The target is an MmcQ/YjbR family DNA-binding protein from Oenococcus oeni. Its site is a set of strands and their adjoining loops, where aromatic and methionine side chains lie among charged ones.

Target sequence: MTNISLKSRIEHFQDFGNHLPHAKVYYREDWETLYFDLAGKMFGVMSLNAADNATVTLKGQPEANATLCEMYRDISAGYHMNKKHWIFIKLSTDELSDQEIEKMIENSYSLVFSNLSLSIRKSFAKVK

The binder is a 118-residue nanobody with this starting sequence: QVKLEESGGGLVQAGGSLRLSCAASGSLRGIMYLGWFRQAPGKEREFVADIPTIGGETYYADSVKGRFTIYRDNYKNTVYLQMNSLKPEDTAVYYCNAYSPSKREDYWGQGTQVTVSS

The two are predicted to dock like this:
């Protein structure tokens, strides 16, 4: 994958994350990474720089994560963020389509959403 | 860049407590997590606990959950590991760790020995 194509993929996943309800994806200077934020909780981090080693880190169920790590060379267990619940996905991958990665972003979002406090979840459900 | 210096290891009886300290010097720019790993003789280095440098939640390995507490001093680049109810299987060299997501690199201290006798 070229650096131009990789940059477009990073921008696409940032935009995709920003369109999830109540989510924001923004650059954090302190950590030097794009941060996927839902009500102050992390549902992912992603490399800003389009390099061959660029990754997105996403939450998943432990059994599903273990299966993904076994199926794909470009997916590995998260090293620090609770190894069972987090995976690294190499963004230069040609094993995974953009649509497959979008599904993983949505899944990470949903896991974090389901663990928000009841009051926060109720505030998101109200439509005025 | 960041340099890590551990202290507080030693010999302790089973059921006892120790507090490890890790002083981080240099810049924490780009460092997302500070944490602790350990390595027993003949085993791979394993995760123990981490804490984000700014906000967020701590996390623990299942084997230490409820017994160990990681925390930071608000005014210092020092991370602590309070270890209670120690067991002989907690015997290991404990390493302070810093993680940079942008460099995808870990930084390690020299380690401190913890020995829990029965």

Numbering runs sequentially along each chain rather than by an antibody scheme. All structures and binding effects here are computed, not measured.

At the start, the binder's CDR1 meets the acidic target residues E29, D30 and E32, and both CDR1 and CDR2 touch target W31. CDR3, helped by binder F37 and D50, gathers around target H80. Each mutant is built on the best design so far, called the template, and compared with it.

## Mutant 1

The computed binding call for M32→V + D50→S is a loss. In the template, binder M32 in CDR1 rests against target W31, M42 and V45, while binder D50 in CDR2 hydrogen-bonds to target H80. Both replacements are shorter and may not reach these partners, but the mutant cannot be placed reliably enough to tell.

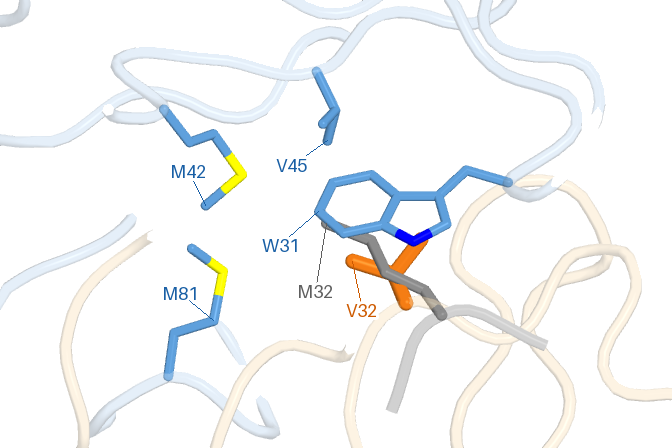
Binder M32→V is shown near target W31, M42, V45 and M81, with the old side chain gray, the new one orange and target residues blue. In every panel, a dashed line is a polar contact in that particular model; only those that persist from model to model count as bonds in the text.

## Mutant 2

With Y33→R + P52→H + Y59→F, predicted binding gets far worse. Binder Y33 lies against target M81 in the template, and binder Y59 only grazes target N82. A charge beside the methionine could be unfavorable, though with no dependable model of the complex the cause stays open.

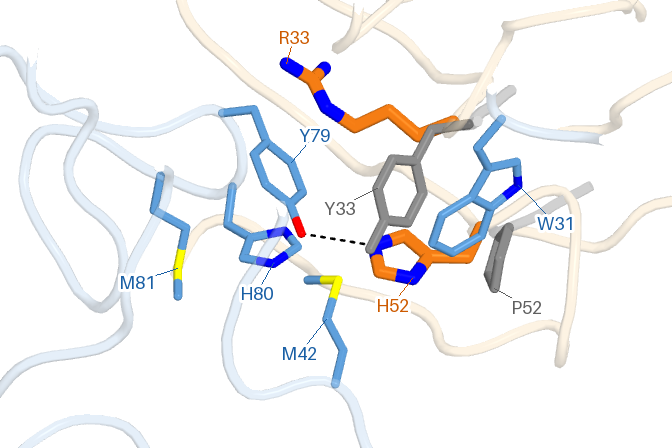
Binder Y33→R + P52→H is shown with target W31, M42, Y79, H80 and M81.

## Mutant 3

Judged against the template, R29→Q + Y33→G + D50→E has a modelled hold that is about the same. Binder Q29 trades salt bridges to target E29 and E32 for hydrogen bonds, E50 keeps the bond to target H80, and G33 gives up target M81. Neither the arginine's charge nor the tyrosine's ring seems indispensable, although the mutations could offset one another. The starting design remains the template.

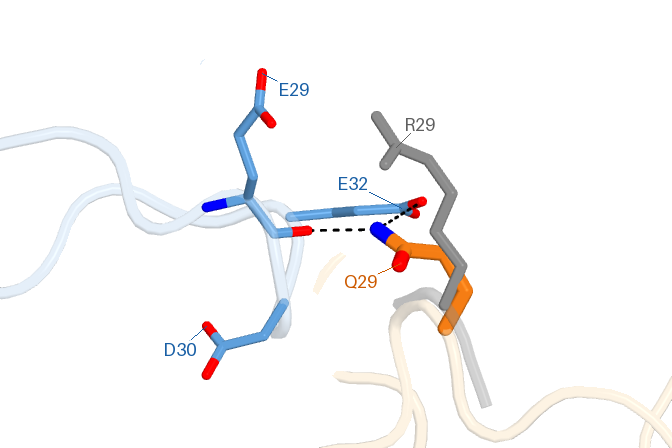
Binder R29→Q is shown with target E29, D30 and E32.

## Mutant 4

The predicted consequence of Y33→L + Y59→S + P101→I is stronger binding. In CDR3, binder I101 reaches target W31 and V45, where proline touches target T33. Binder position 33 shifts from target M81 to Y79 and H80, while position 59 stays marginal. Branched hydrophobic side chains plausibly suit these largely nonpolar surfaces, even though binder M32 leaves target M42 and V45 for Y79. No single mutation can take the credit, and all three enter the template.

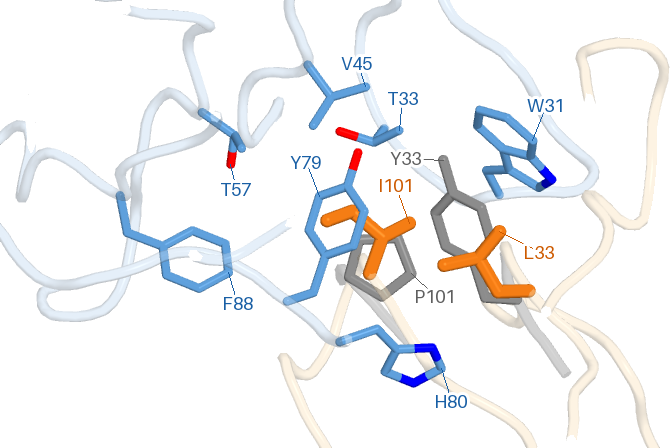
Binder P101→I + Y33→L is shown with target W31, T33, V45, Y79 and H80.

## Mutant 5

In this binder, L28→V + Y99→M is expected to reduce binding sharply. The template's L28 only brushes target D30, whereas its Y99 in CDR3 leans on target Y79. Losing that aromatic ring is the likelier cause, but the mutant has no trustworthy bound structure to confirm it.

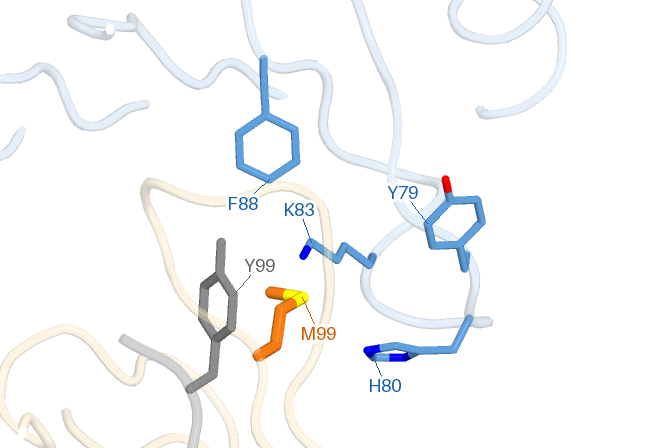
Binder Y99→M is shown with target Y79, H80, K83 and F88.

## Mutant 6

For R29→K + M32→L, the prediction is a loss of binding. Binder K29 keeps the salt bridge to target E29 but not to E32, and binder S102 also loses its hydrogen bond to target E32. Binder L32 touches target W31 and Y79 as methionine does. The visible cost is thus around target E32, though a subtler misfit of leucine is possible.

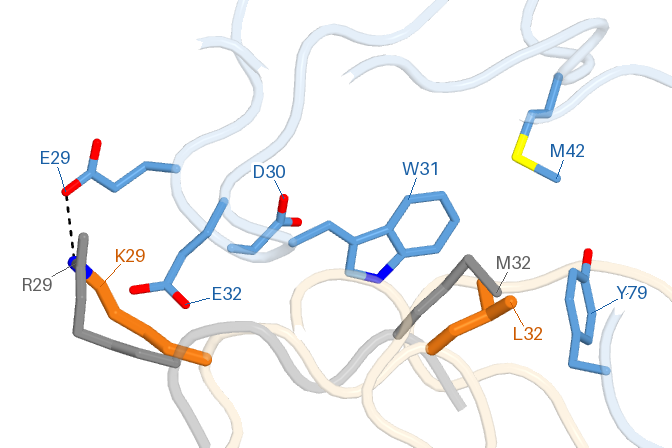
Binder R29→K + M32→L is shown with target E29, W31, E32 and Y79.

## Mutant 7

When it comes to T53→L + N97→Q + S102→N, modelled binding gets worse. Binder L53 has no hydroxyl and loses the hydrogen bond to target W31, and the longer Q97 loses the one to target H80. Binder N102 still bonds to target E32. The missing bonds probably outweigh a new one between binder R104 and target T55.

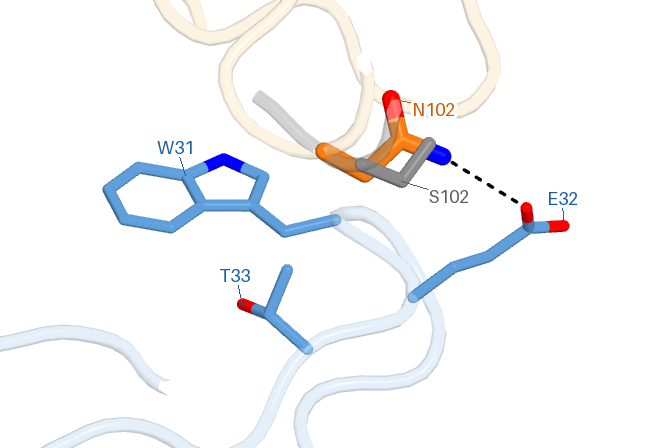
Binder S102→N is shown with target W31, E32 and T33.

## Mutant 8

Compared with the template, M32→Q + L33→Y has a looser predicted hold. Binder Q32 keeps target W31 but drops Y79, and the restored binder Y33 meets target K83 instead of Y79 and H80. Reduced packing on those rings may explain the loss, which a new salt bridge from binder D50 to target K83 does not prevent.

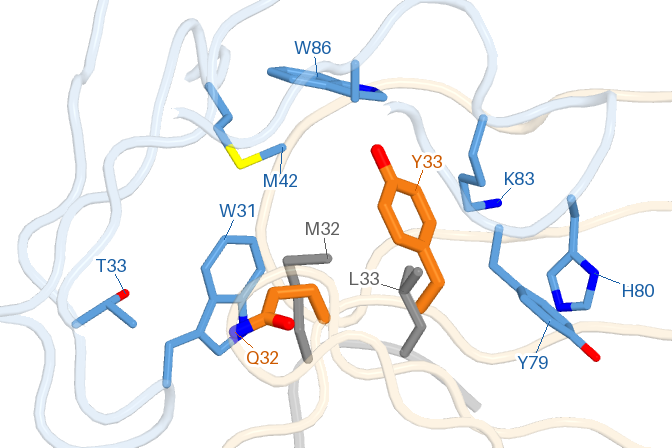
Binder M32→Q + L33→Y is shown with target W31, Y79, H80 and K83.

## Mutant 9

P52→L + S100→N results in strengthened binding, as computed. In CDR2, the template's P52 has no lasting contact, whereas L52 settles against target W31 and M42. Binder position 100 makes no stable contact either way. Leucine filling a hydrophobic patch is the natural reading, but N100 might influence CDR3, where I101 gains target T33. Both mutations are carried forward.

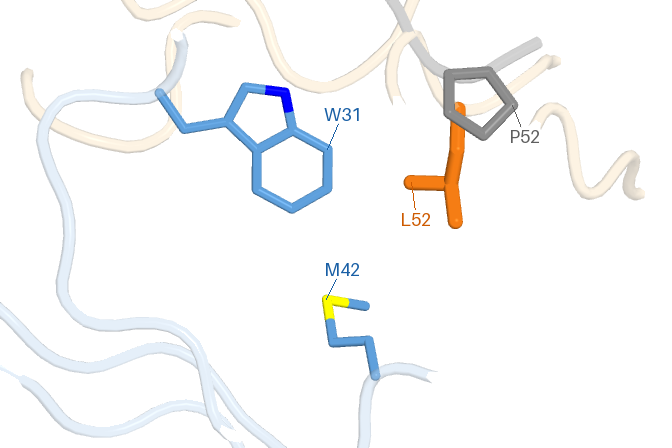
Binder P52→L is shown with target W31 and M42.

## Mutant 10

Y99→F + D106→S is predicted to boost binding. In the current template, Y99 only skims target H80 and F88; F99 packs against both and against target M81. Binder S106 preserves the hydrogen bond to target H80. Removing the tyrosine hydroxyl may let the ring sit more snugly, though the mutations are not tested apart. Elsewhere, binder M32 gains target W86, binder L33 gains target M81, and binder E57 forms a salt bridge with target K59. This mutant becomes the template.

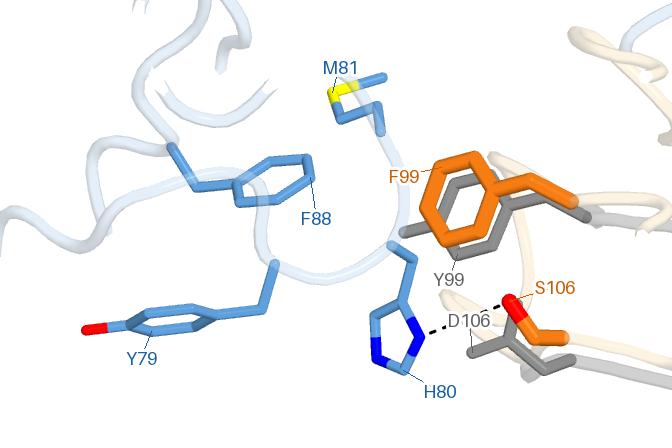
Binder Y99→F + D106→S is shown with target Y79, H80, M81 and F88.

## Mutant 11

The computed call for T53→Y + F99→S is a large loss of binding. Serine probably cannot replace a ring against target H80, M81 and F88, and tyrosine is bulky for the spot where binder T53 bonds to target W31. Either could matter, and no reliable placement of the mutant emerges.

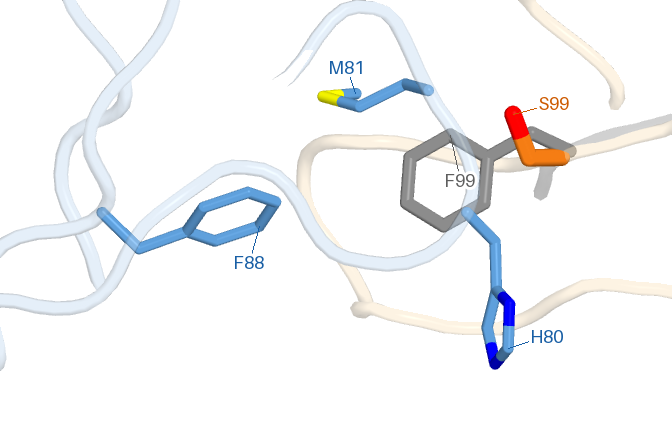
Binder F99→S is shown with target H80, M81 and F88.

## Mutant 12

With D50→S + S102→D, binding is expected to get worse. Binder S102 hydrogen-bonds to target E32, but D102 makes only glancing contacts, plausibly because the two carboxylates repel. Binder D50 is by now peripheral, and S50 gives up only its faint touch on target M81 and N82.

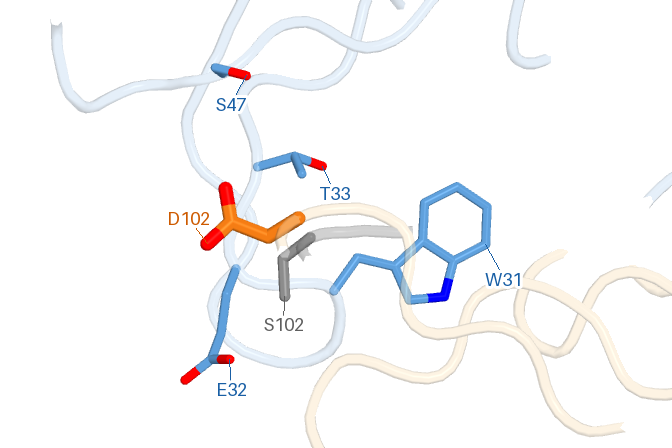
Binder S102→D is shown with target W31, E32, T33 and S47.

## Mutant 13

Against the template, D50→P + N97→Q + R104→W has a much looser modelled hold. Binder R104 in CDR3 hydrogen-bonds to target T55 and the backbone of target N53; W104 lies on target H80 and F88 and makes neither bond. Binder Q97 gains packing on target H80, but binder F99 loses target F88 and binder I101 loses target W31. Proline at 50 may also distort the binder's strand.

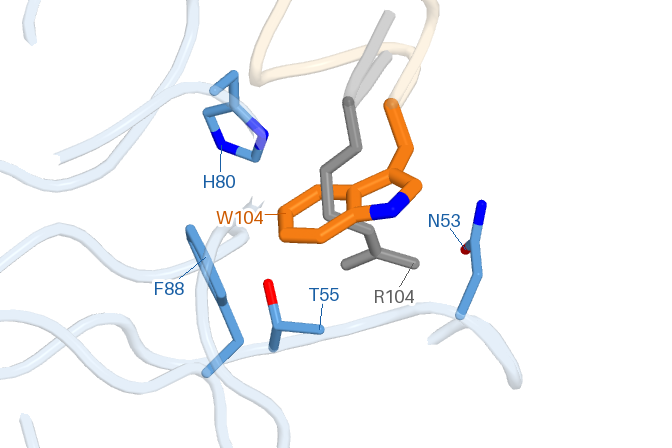
Binder R104→W is shown with target N53, T55, H80 and F88.

## Mutant 14

The expected consequence of L28→H + E57→Y + S102→A is greatly weakened binding. Binder Y57 forfeits the salt bridge to target K59, and A102 touches target E32 without hydrogen-bonding to it. Binder position 28 stays at the fringe. The lost polar pairings are a likely cause, along with lost packing on target W86 and N82.

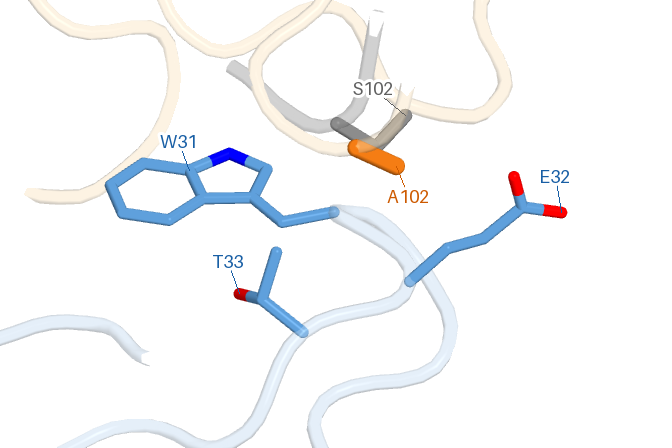
Binder S102→A is shown with target W31, E32 and T33.

## Mutant 15

In this binder, G30→H + L33→H greatly reduces predicted binding. Binder H30 keeps the backbone bond to target D30 and adds contacts with target W31 and E32, while H33 still meets target M81. These local contacts do not explain the result. The histidines may displace neighbors, since binder L52 loses target W31, binder M32 loses target W86, and binder S102 loses its bond to target E32.

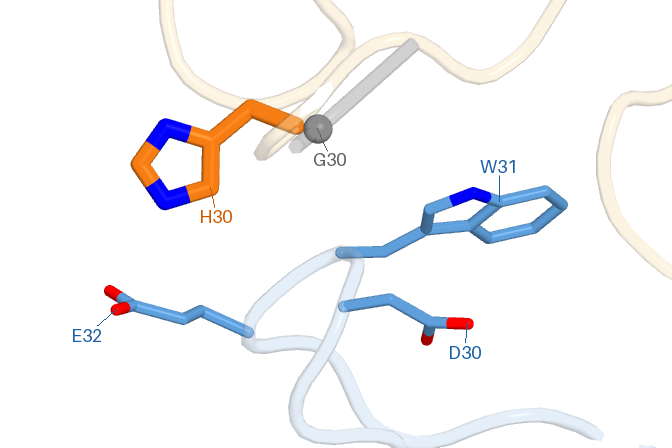
Binder G30→H is shown with target D30, W31 and E32.

## Mutant 16

The binding prediction for I31→T + E57→T + R104→K is a loss. Binder T31 retains the backbone bond to target W31, and K104 reproduces arginine's contacts with target N53, T55 and F88. Binder T57, however, cannot form the salt bridge to target K59, making it the leading suspect, although binder I101 also slips off target T33.

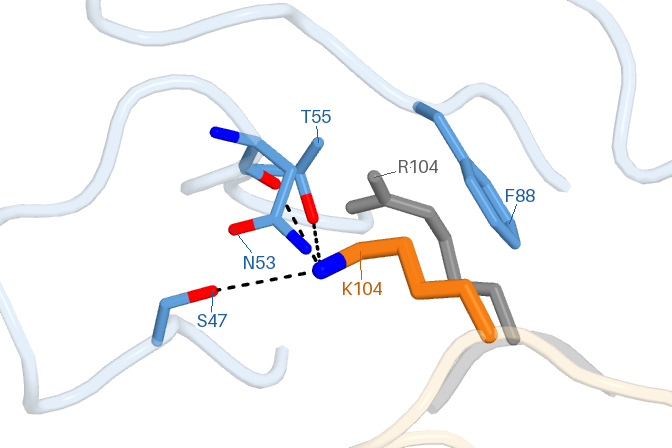
Binder R104→K is shown with target S47, N53, T55 and F88.

## What the predictions favor

The best design is mutant 10, which carries Y33→L + P52→L + Y59→S + Y99→F + S100→N + P101→I + D106→S. Its predicted binding is far better than the starting design's, and its interface is modelled with confidence.

Final sequence: QVKLEESGGGLVQAGGSLRLSCAASGSLRGIMLLGWFRQAPGKEREFVADILTIGGETSYADSVKGRFTIYRDNYKNTVYLQMNSLKPEDTAVYYCNAFNISKRESYWGQGTQVTVSS

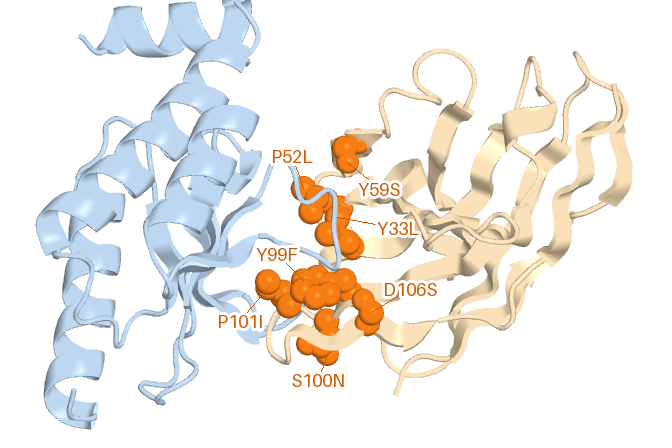
The whole final complex is shown with the target pale blue, the binder pale orange and side chains that differ from the start as orange spheres.

Because every mutant combines mutations, preferences at single positions are inferences. The predictions favor hydrophobic packing on two patches. Around target W31, that means methionine at binder position 32, leucine at 52, and isoleucine at 54 and 101. Around target H80, M81 and F88, it means phenylalanine at binder position 99, supported by leucine at 33.

They also favor keeping the polar partners around these patches: binder R29 and S102 for target E32, binder T53 for target W31, binder E57 for target K59, and binder S106 for target H80. Binder position 104 appears to want a long hydrogen-bond donor such as arginine to reach target N53 and T55, and position 30 a glycine whose backbone pairs with target D30.

The predictions argue against an acid at binder position 102, a nonaromatic residue at 99, bulk at 30 or 53, replacing the methionine at 32, and removing the acid at 50 or 57. New contacts alone are a poor guide, since several mutants gain them while losing established ones and are predicted to bind less well.